# Mutations in a nanobody designed against a molybdopterin synthase sulfur carrier subunit

The target was the molybdopterin synthase sulfur carrier subunit from Planctomycetota.

Target sequence: MIRVEFYGIARARAGVAQVDIEAATLGAAVNLLGQKFPDLASECFQGQQLRSGYLANINGQQFTTDASHQLLDGDNLLILSADAGG

Starting nanobody, numbered sequentially along the chain: QVQLVESGGGLVQAGGSLRLSCTASGRTSSILVMAWFRQAPGKERDRVSAIIVIVGRPWYHDSVKGRFTISRDNAKNTVYLQMNSLKPEDTAVYYCAASSGGEVRYPEDYDYWGQGTQVTVSS

The two are predicted to dock like this:
């Protein structure tokens, strides 16, 4: 089980603050989330990738956009917008 | 580029509290994470707590969970570490650090550092 936390625009489009899913990679997680939350997919995802302007962070320890990045049972996956301004 | 200035360190008895502050100035728009590290004599610099600054999502090392709270004030470009129930083992120089992304677990992952502030917890 992966806990997914949504922030900013991703949270608004998902309609919930968090959800638990089964996924072994970031790309698999993005795919499942897009099926579950169509508005999130249309705004934040393209295929198994996050669109430009959005970030994934694993466990507060690593930012990544790599769809093949491994997810382990008990991981927290954060979906958030990149802040372009200061 | 980016300057980090810590404050709030000092001497406190075990069981006491301190609040550290770290204010960022300069080109702060690229900063994604601000973190507190600590280094005791003869030890490596370890990450104590961190915050993803744009959303306020905290992280804590297990040794400080429930005792320390990290927070931010975006209007002041300032991050705080509230340290409660302090123990002699918490004695160290505490450093503020900032990173623009990627891996953010280790000292080498951070681009900017403050000068450090001493925290001493007496028994």
């Amino acid at each position: 089980m992966i806990r997914v936390e949504f922030y900013g625009i991703a949270r608004a489009r998902a309609g919930v603050a968090q959800v638990d899913i089964e996924a072994a990679t970031l790309g698999a997680a993005v795919n499942l989330l897009g099926q579950k939350f169509p508005d999130l997919a249309s705004e934040c995802f393209q295929g198994q990738q996050l669109r430009s302007g959005y970030l994934a962070n694993i466990n507060g320890q690593q930012f990544t956009t790599d769809a093949s990045h491994q997810l382990l049972d008990g991981d927290n996956l954060l979906i958030l917008s990149a802040d372009a301004g200061g | 580029q980016v300057q980090l200035v810590e404050s709030g360190g000092g001497l406190v008895q075990a069981g006491g509290s301190l609040r550290l502050s770290c204010t960022a100035s300069g080109r702060t728009s690229s900063i994604l994470v601000m973190a507190w590290f600590r280094q005791a004599p003869g030890k490596e610099r370890d990450r104590v707590s961190a915050i993803i600054v744009i959303v306020g999502r905290p992280w804590y090392h297990d040794s400080v969970k429930g005792r320390f709270t990290i927070s931010r004030d975006n209007a002041k470009n300032t991050v705080y570490l509230q340290m409660n129930s302090l123990k002699p083992e918490d004695t160290a120089v505490y450093y503020c650090a900032a990173s623009s992304g990627g891996e953010v677990r280790y000292p080498e992952d951070y681009d900017y550092w403050g000068q450090g502030t001493q925290v001493t917890v007496s028994s």

All structures and changes in binding described here were computed, and none was measured.

## Mutant 1: I52W

The starting design served as the reference. Its Ile52, in CDR2, packed against target Asn57 and Phe63. With tryptophan there, affinity was predicted to fall steeply. No reliable complex emerged, perhaps because the indole was too large for the space.

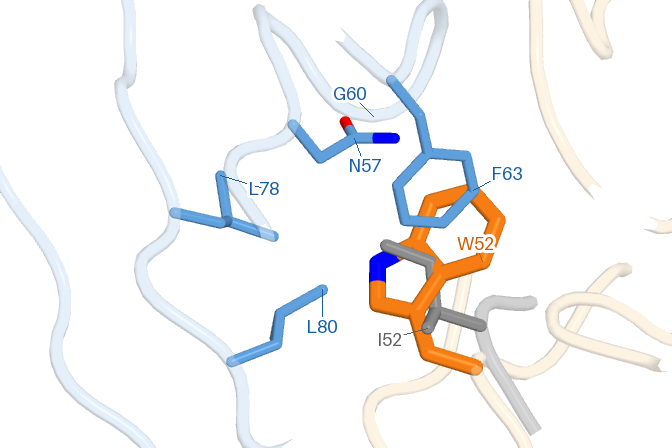
I52W near target Asn57 and Phe63, with the old side chain gray, the new one orange and target residues blue. Dashes in these pictures mark polar contacts in a single prediction; the description keeps to bonds found in a majority of the models.

## Mutant 2: L32T

Leu32 of CDR1 lay against target Leu55 and Phe63. The L32T mutation was predicted to compromise affinity. The binder's placement became uncertain, and the short, polar threonine may have covered this hydrophobic patch poorly.

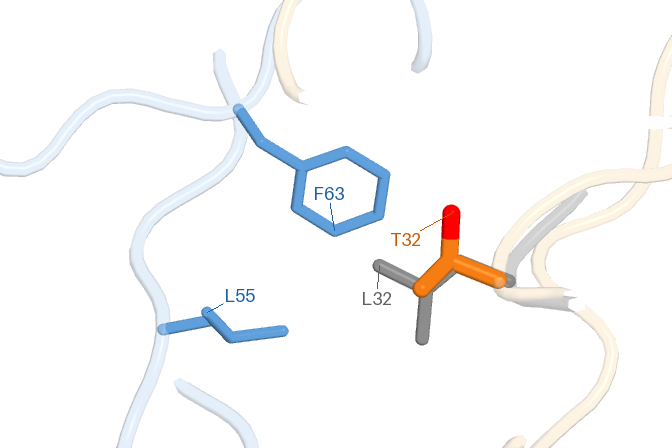
L32T beside target Leu55 and Phe63.

## Mutant 3: W59Q/G101I

Trp59 of CDR2 grazed target Asn59 and Gln61, while Gly101 of CDR3 brushed target Phe63. Relative to the reference, W59Q/G101I made a much poorer binder in the prediction. No dependable binding mode was found. Such light contacts did not explain the loss, although either mutation could have altered a loop's shape.

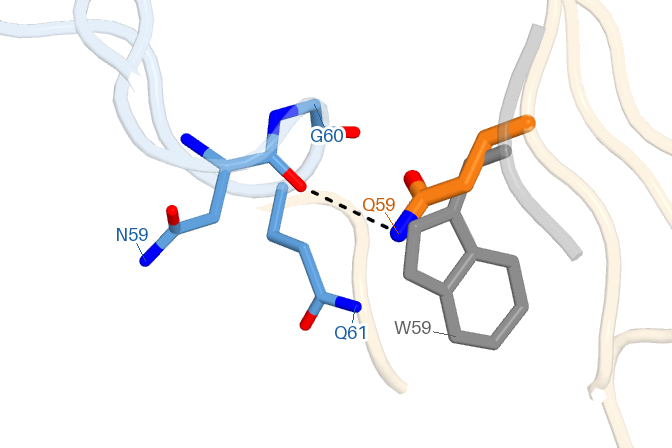
W59Q near target Asn59, Gly60 and Gln61.

## Mutant 4: I52V/R57S

In CDR2, Ile52 met target Asn57 and Phe63, and Arg57 formed a salt bridge with target Glu5 while resting on Tyr7 and Leu78. In the I52V/R57S variant, the modelled hold on the target was far weaker. The complex could not be placed reliably. Both side chains had been shortened, and either might have left a gap.

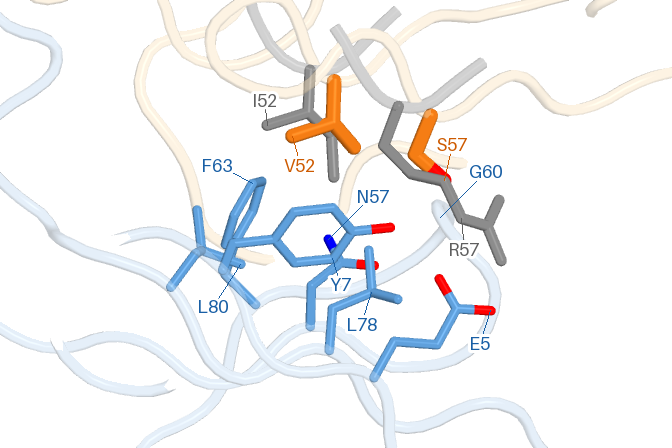
I52V/R57S with target Glu5, Tyr7, Asn57, Phe63 and Leu78.

## Mutant 5: V55I

Val55 of CDR2 packed against target Tyr7. When the binder carried V55I, its predicted affinity held steady. Isoleucine also reached target Leu80, but binder Ile52 lost contact with target Asn57, and binder Arg57 with target Tyr7. These changes may have cancelled, and valine was retained.

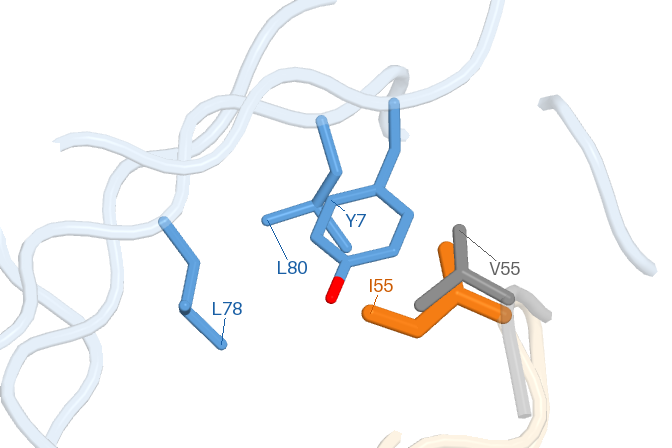
V55I among target Tyr7, Leu78 and Leu80.

## Mutant 6: I52F/I54V

Binder Ile52 touched target Asn57 and Phe63, and its CDR2 neighbor Ile54 touched target Leu80. The I52F/I54V mutations lowered the computed affinity. Phe52 kept the old partners and added target Gly60, Leu78 and Leu80, while Val54 left Leu80 for target Ala82, Asp83 and Ala84. The broader contact did not account for the loss, which could not be assigned to either mutation.

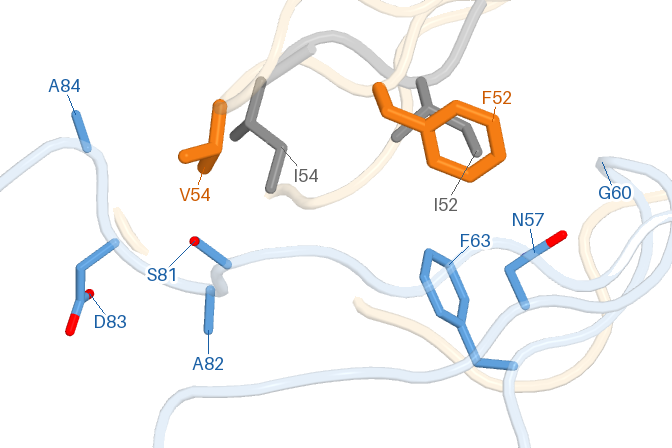
I52F/I54V with target Asn57, Phe63 and Ala82 through Ala84.

## Mutant 7: R57M/E103D

Binder Arg57 paired with target Glu5 and lay on Tyr7 and Leu78, while Glu103 of CDR3 rested against target Gln62. Compared with the reference, R57M/E103D gave a binder of equivalent predicted strength and was not adopted.

Met57 gave up the salt bridge but kept the packing, and Asp103 only skimmed target Gln61 and Gln62. Framework Arg47 gained a hydrogen bond to target Gln61, while binder Ile52 lost target Asn57. The salt bridge seemed dispensable in this pairing, perhaps because a long side chain still covered the hydrophobic surface.

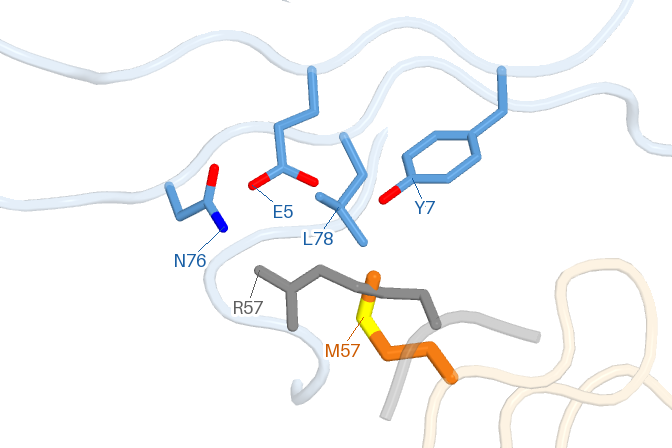
R57M near target Glu5, Tyr7 and Leu78.

## Mutant 8: I54Y

Ile54 of CDR2 packed on target Leu80. In the I54Y variant, the binder's hold was predicted to be stronger, and this mutant became the reference.

Tyr54 kept Leu80, reached target Ala84 and hydrogen-bonded to the backbone of target Ser81. Binder Arg57 gained a hydrogen bond to target Asn76, and binder Trp59 settled against target Asn59 and Gly60, although binder Leu32 left target Leu55. Tyrosine probably suited the site because its ring could cover nonpolar side chains while its hydroxyl reached exposed backbone.

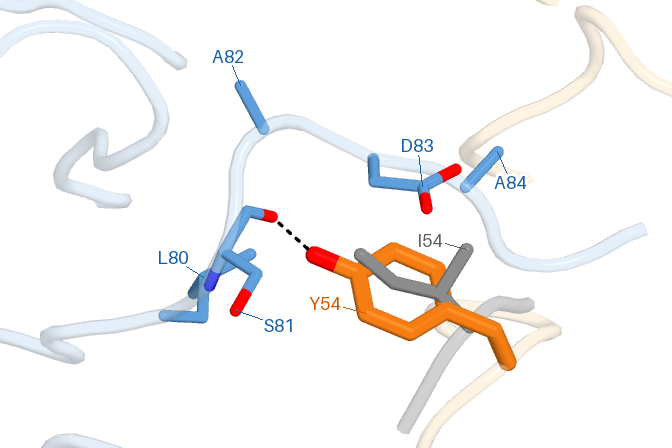
I54Y beside target Leu80, Ser81 and Ala84.

## Mutant 9: E103S/V104F

In CDR3, Glu103 touched target Gln62, while Val104 made a main-chain hydrogen bond with target Gln61 and packed on Gln61 and Phe63. Once the binder carried E103S/V104F, its expected affinity fell sharply. Ser103 made only glancing contact, whereas Phe104 kept the hydrogen bond and spread across target Gly60 through Phe63. The ring may have crowded this strand, but the contacts gave no clear cause.

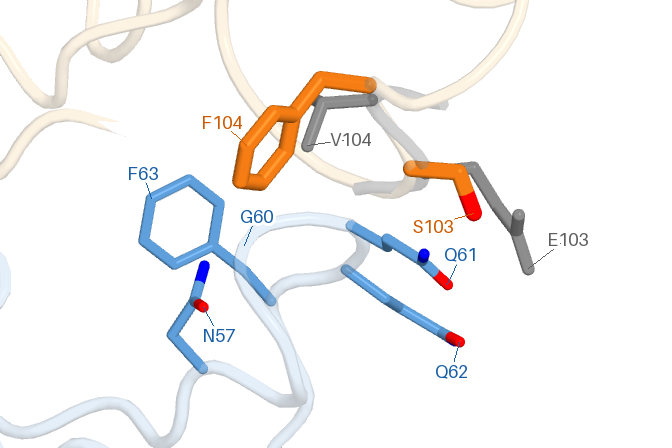
E103S/V104F along target Gly60 through Phe63.

## Mutant 10: V55A/G102I

Binder Val55 lay on target Tyr7, and Gly102 of CDR3 was joined to target Phe63 by a main-chain hydrogen bond. The V55A/G102I mutations severely compromised predicted affinity. No trustworthy complex was obtained. Alanine may have covered Tyr7 too thinly, or the β-branched isoleucine may have disturbed the backbone pairing.

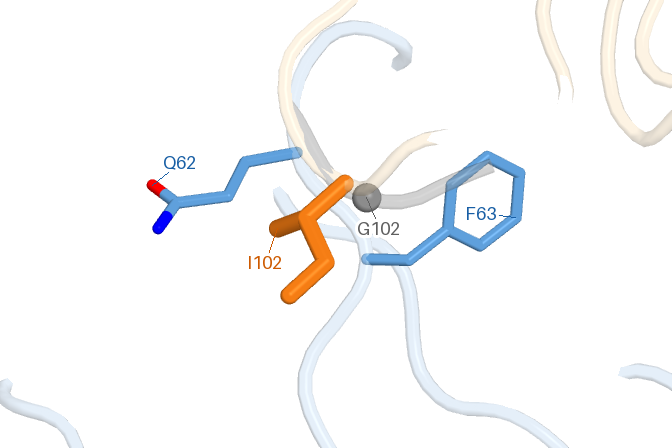
G102I next to target Gln62 and Phe63.

## Mutant 11: R57E

Binder Arg57 engaged target Glu5 through its charge, Asn76 through a hydrogen bond, and Tyr7 and Leu78 through packing. Relative to the reference, R57E made the nanobody a far poorer predicted binder. Its position on the target became ill defined. Since neutral methionine had been tolerated in mutant 7, repulsion from Glu5 and an acid beside nonpolar groups were likelier causes than loss of the salt bridge alone.

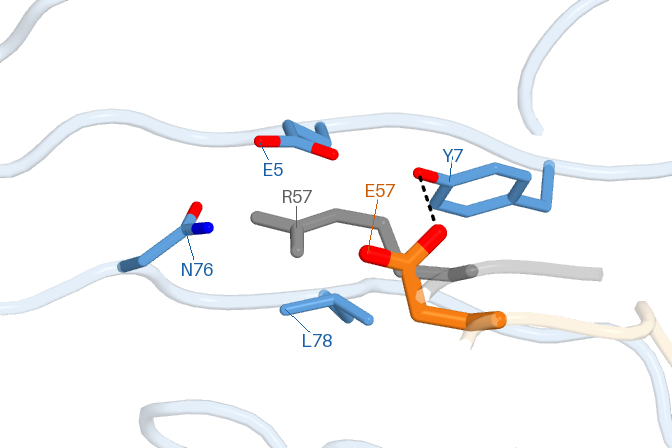
R57E with target Glu5, Tyr7, Asn76 and Leu78.

## Mutant 12: Y54S/R57Y

Binder Tyr54 contacted target Leu80, Ala84 and the Ser81 backbone, and binder Arg57 contacted target Glu5, Tyr7, Asn76 and Leu78. In the Y54S/R57Y variant, the computed hold was weaker.

Ser54 lost the hydrogen bond and scarcely reached the target. Tyr57 kept Asn76 and Leu78 and added target Gly60, but left Glu5 and Tyr7. Binder Arg47 and Trp59 both lost contact with Gly60. Either mutation could have contributed to the decline.

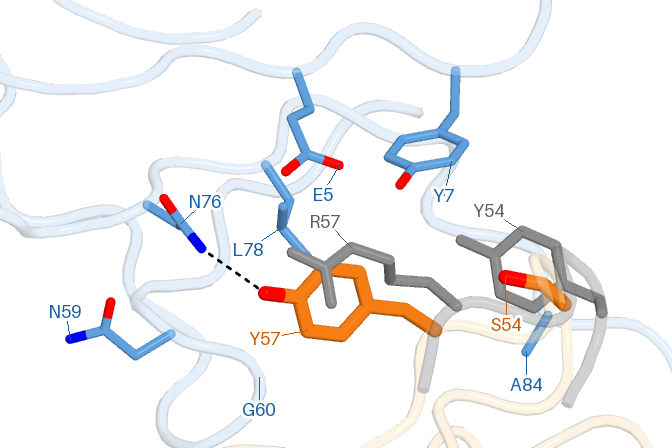
Y54S/R57Y with target Glu5, Tyr7, Asn76, Leu78 and Ala84.

## Mutant 13: I52V

Binder Ile52 still rested on target Asn57 and Phe63. With I52V as the only change, affinity was predicted to drop greatly. The model found no convincing complex after the removal of just one methylene. Taken with the tryptophan result, this suggested a closely fitted site, and it showed that I52V could have sufficed to weaken mutant 4.

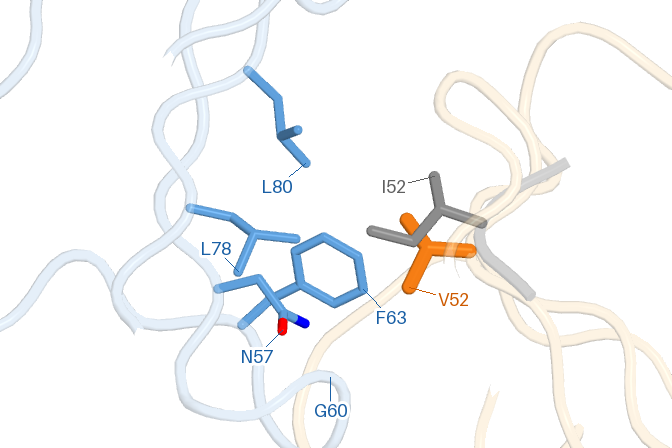
I52V near target Asn57 and Phe63.

## Mutant 14: L32R/E103S

Leu32 of CDR1 packed on target Phe63, and Glu103 of CDR3 on target Gln62. The L32R/E103S mutations boosted predicted affinity, and both were carried into the new reference.

Arg32 remained on Phe63, presumably through its long aliphatic stem, while Ser103 hardly touched the target. The backbone of binder Gly102 gained a hydrogen bond to Gln62 and binder Val55 reached target Leu80, though binder Arg57 lost its bond to target Asn76. The smaller serine may have let CDR3 settle, but neither mutation could be credited separately. The result did point toward V104F as the liability in mutant 9.

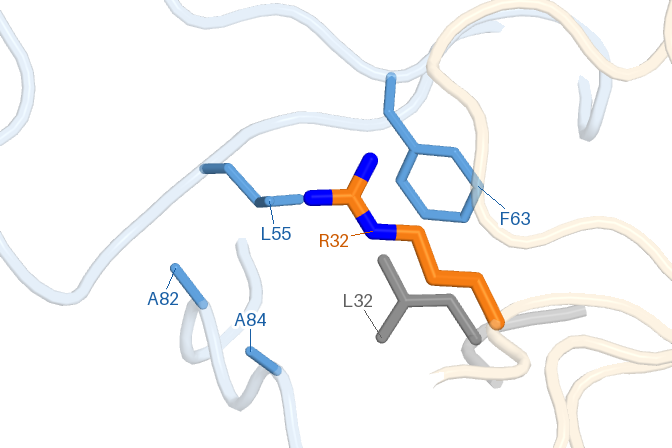
L32R near target Leu55, Phe63, Ala82 and Ala84.

## Mutant 15: R32G

Binder Arg32 lay against target Phe63. Set against the reference, R32G produced a poorer binder in the model. Glycine had little contact with the ring, and the hydrogen bonds from binder Tyr54 to target Ser81 and from binder Gly102 to target Gln62 disappeared. As with threonine, the position appeared to need a longer side chain.

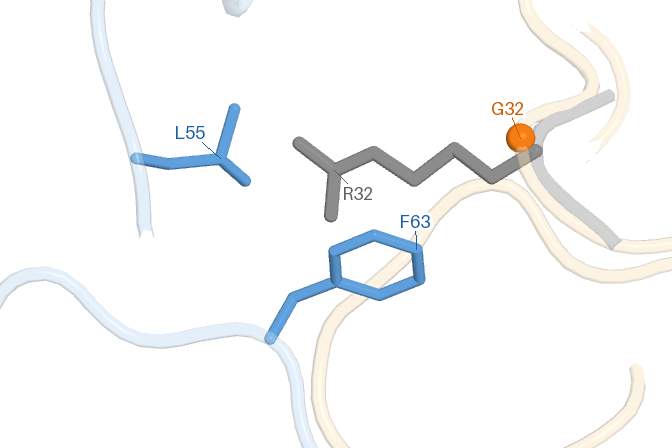
R32G beside target Leu55 and Phe63.

## Mutant 16: V55I/S103D

Binder Val55 packed on target Tyr7 and Leu80, while binder Ser103 skimmed target Gln61 and Gln62. In the V55I/S103D variant, the predicted hold was much weaker.

Ile55 kept only Tyr7, and Asp103 remained peripheral. Binder Arg47, Ile52 and Trp59 lost contacts with target Gly60, Asn57 and Asn59, respectively. Both new residues had appeared in earlier mutants without net cost, so the loss probably depended on their combination or on the changed background.

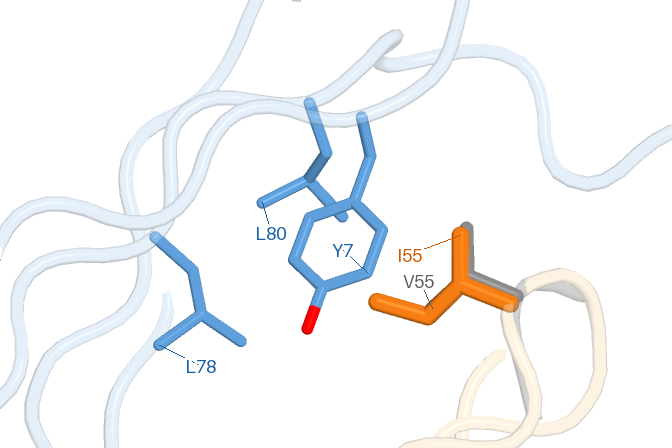
V55I among target Tyr7, Leu78 and Leu80.

## Mutant 17: S29T

Ser29 of CDR1 formed a main-chain hydrogen bond with Gly86 at the target's C terminus. When the binder carried S29T, its computed affinity stayed about level. Thr29 made no persistent contact, suggesting that the bond to this probably flexible tail was worth little. Serine was kept.

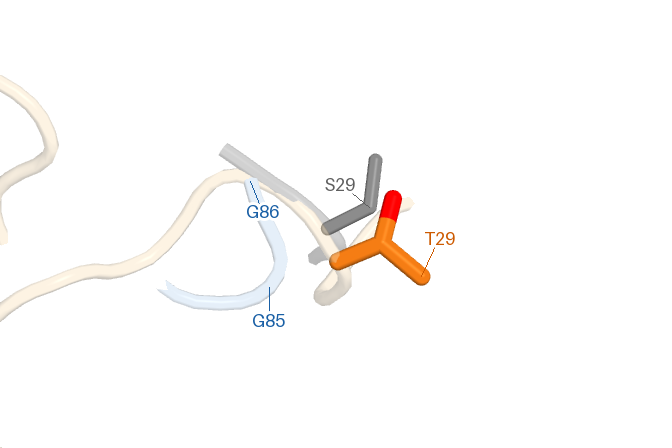
S29T near target Gly85 and Gly86.

## Mutant 18: V33W/W59E

Val33 of CDR1 packed on target Phe63, and Trp59 of CDR2 covered target Asn59, Gly60, Asn76 and Leu78. The V33W/W59E mutations were predicted to compromise affinity heavily. No well-defined complex resulted. Tryptophan may have overfilled the space beside Phe63, or glutamate may have been a poor substitute for a broad aromatic face.

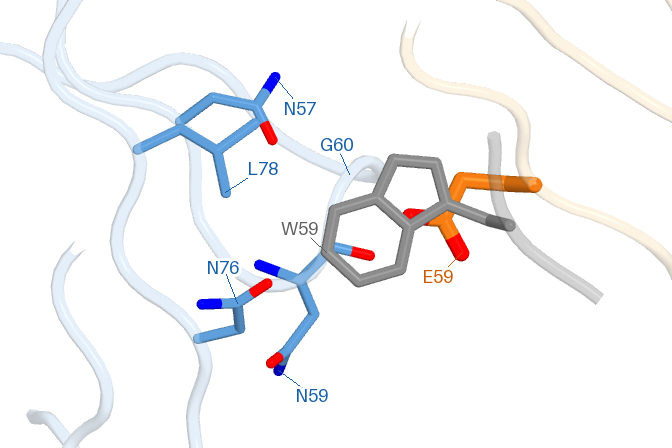
W59E with target Asn59, Gly60, Asn76 and Leu78.

## Mutant 19: V55I/G102R

Binder Val55 touched target Tyr7 and Leu80, and the backbone of binder Gly102 hydrogen-bonded to target Gln62 and Phe63. Relative to the reference, V55I/G102R gave an equivalent predicted binder and was not retained.

Ile55 again touched only Tyr7. Arg102 preserved the main-chain bond to Phe63, and binder Ser103 took over the hydrogen bond to Gln62. Glycine was thus apparently not essential at 102. This second neutral result with Ile55 also cast suspicion on Asp103 in mutant 16.

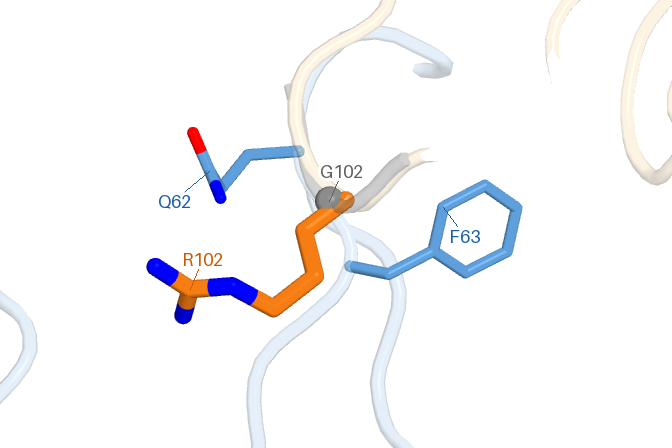
G102R next to target Gln62 and Phe63.

## What the target wants from a binder

The best design was mutant 14, which carried L32R/I54Y/E103S and was predicted to bind far better than the starting nanobody, with a confidently modelled interface.

Final sequence: QVQLVESGGGLVQAGGSLRLSCTASGRTSSIRVMAWFRQAPGKERDRVSAIIVYVGRPWYHDSVKGRFTISRDNAKNTVYLQMNSLKPEDTAVYYCAASSGGSVRYPEDYDYWGQGTQVTVSS

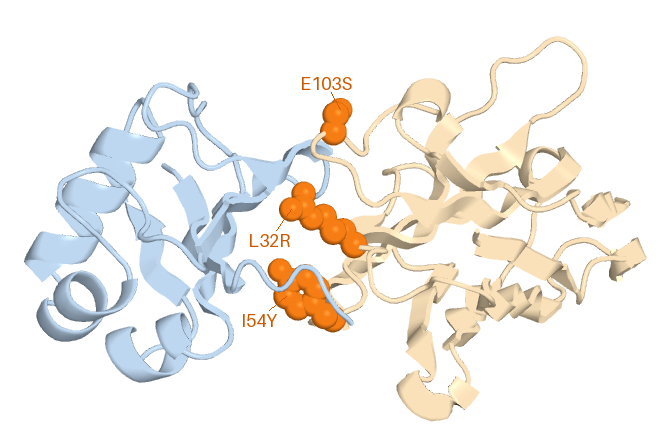
The final complex, with the target pale blue, the binder pale orange and the side chains that differ from the start shown as orange spheres.

The predictions favored close packing around target Phe63. Binder position 52 did best with isoleucine, and position 32 with a long side chain, leucine or arginine, rather than threonine or glycine. Val33 completed this patch.

Along the rest of CDR2, they favored Tyr54 to reach the target Ser81 backbone, valine or isoleucine at 55 against target Tyr7, and a long side chain at 57 over target Tyr7 and Leu78. Arginine there also paired with target Glu5, though methionine was tolerated in a double mutant. Binder Trp59 and Arg47 held the target loop around Gly60.

In CDR3, the favored arrangement paired the main chain of binder residues 102 and 104 with target Phe63 and Gln61, with a compact valine at 104 and serine at 103.

The clearest predicted liabilities were tryptophan or valine at binder position 52 and glutamate at 57. Replacing Trp59, enlarging Val33 or Val104, shrinking Tyr54 or Val55, placing isoleucine at 101 or 102, and adding Asp103 to the best design were also disfavored, though only in double mutants. Extra contacts alone did not reliably improve predicted binding.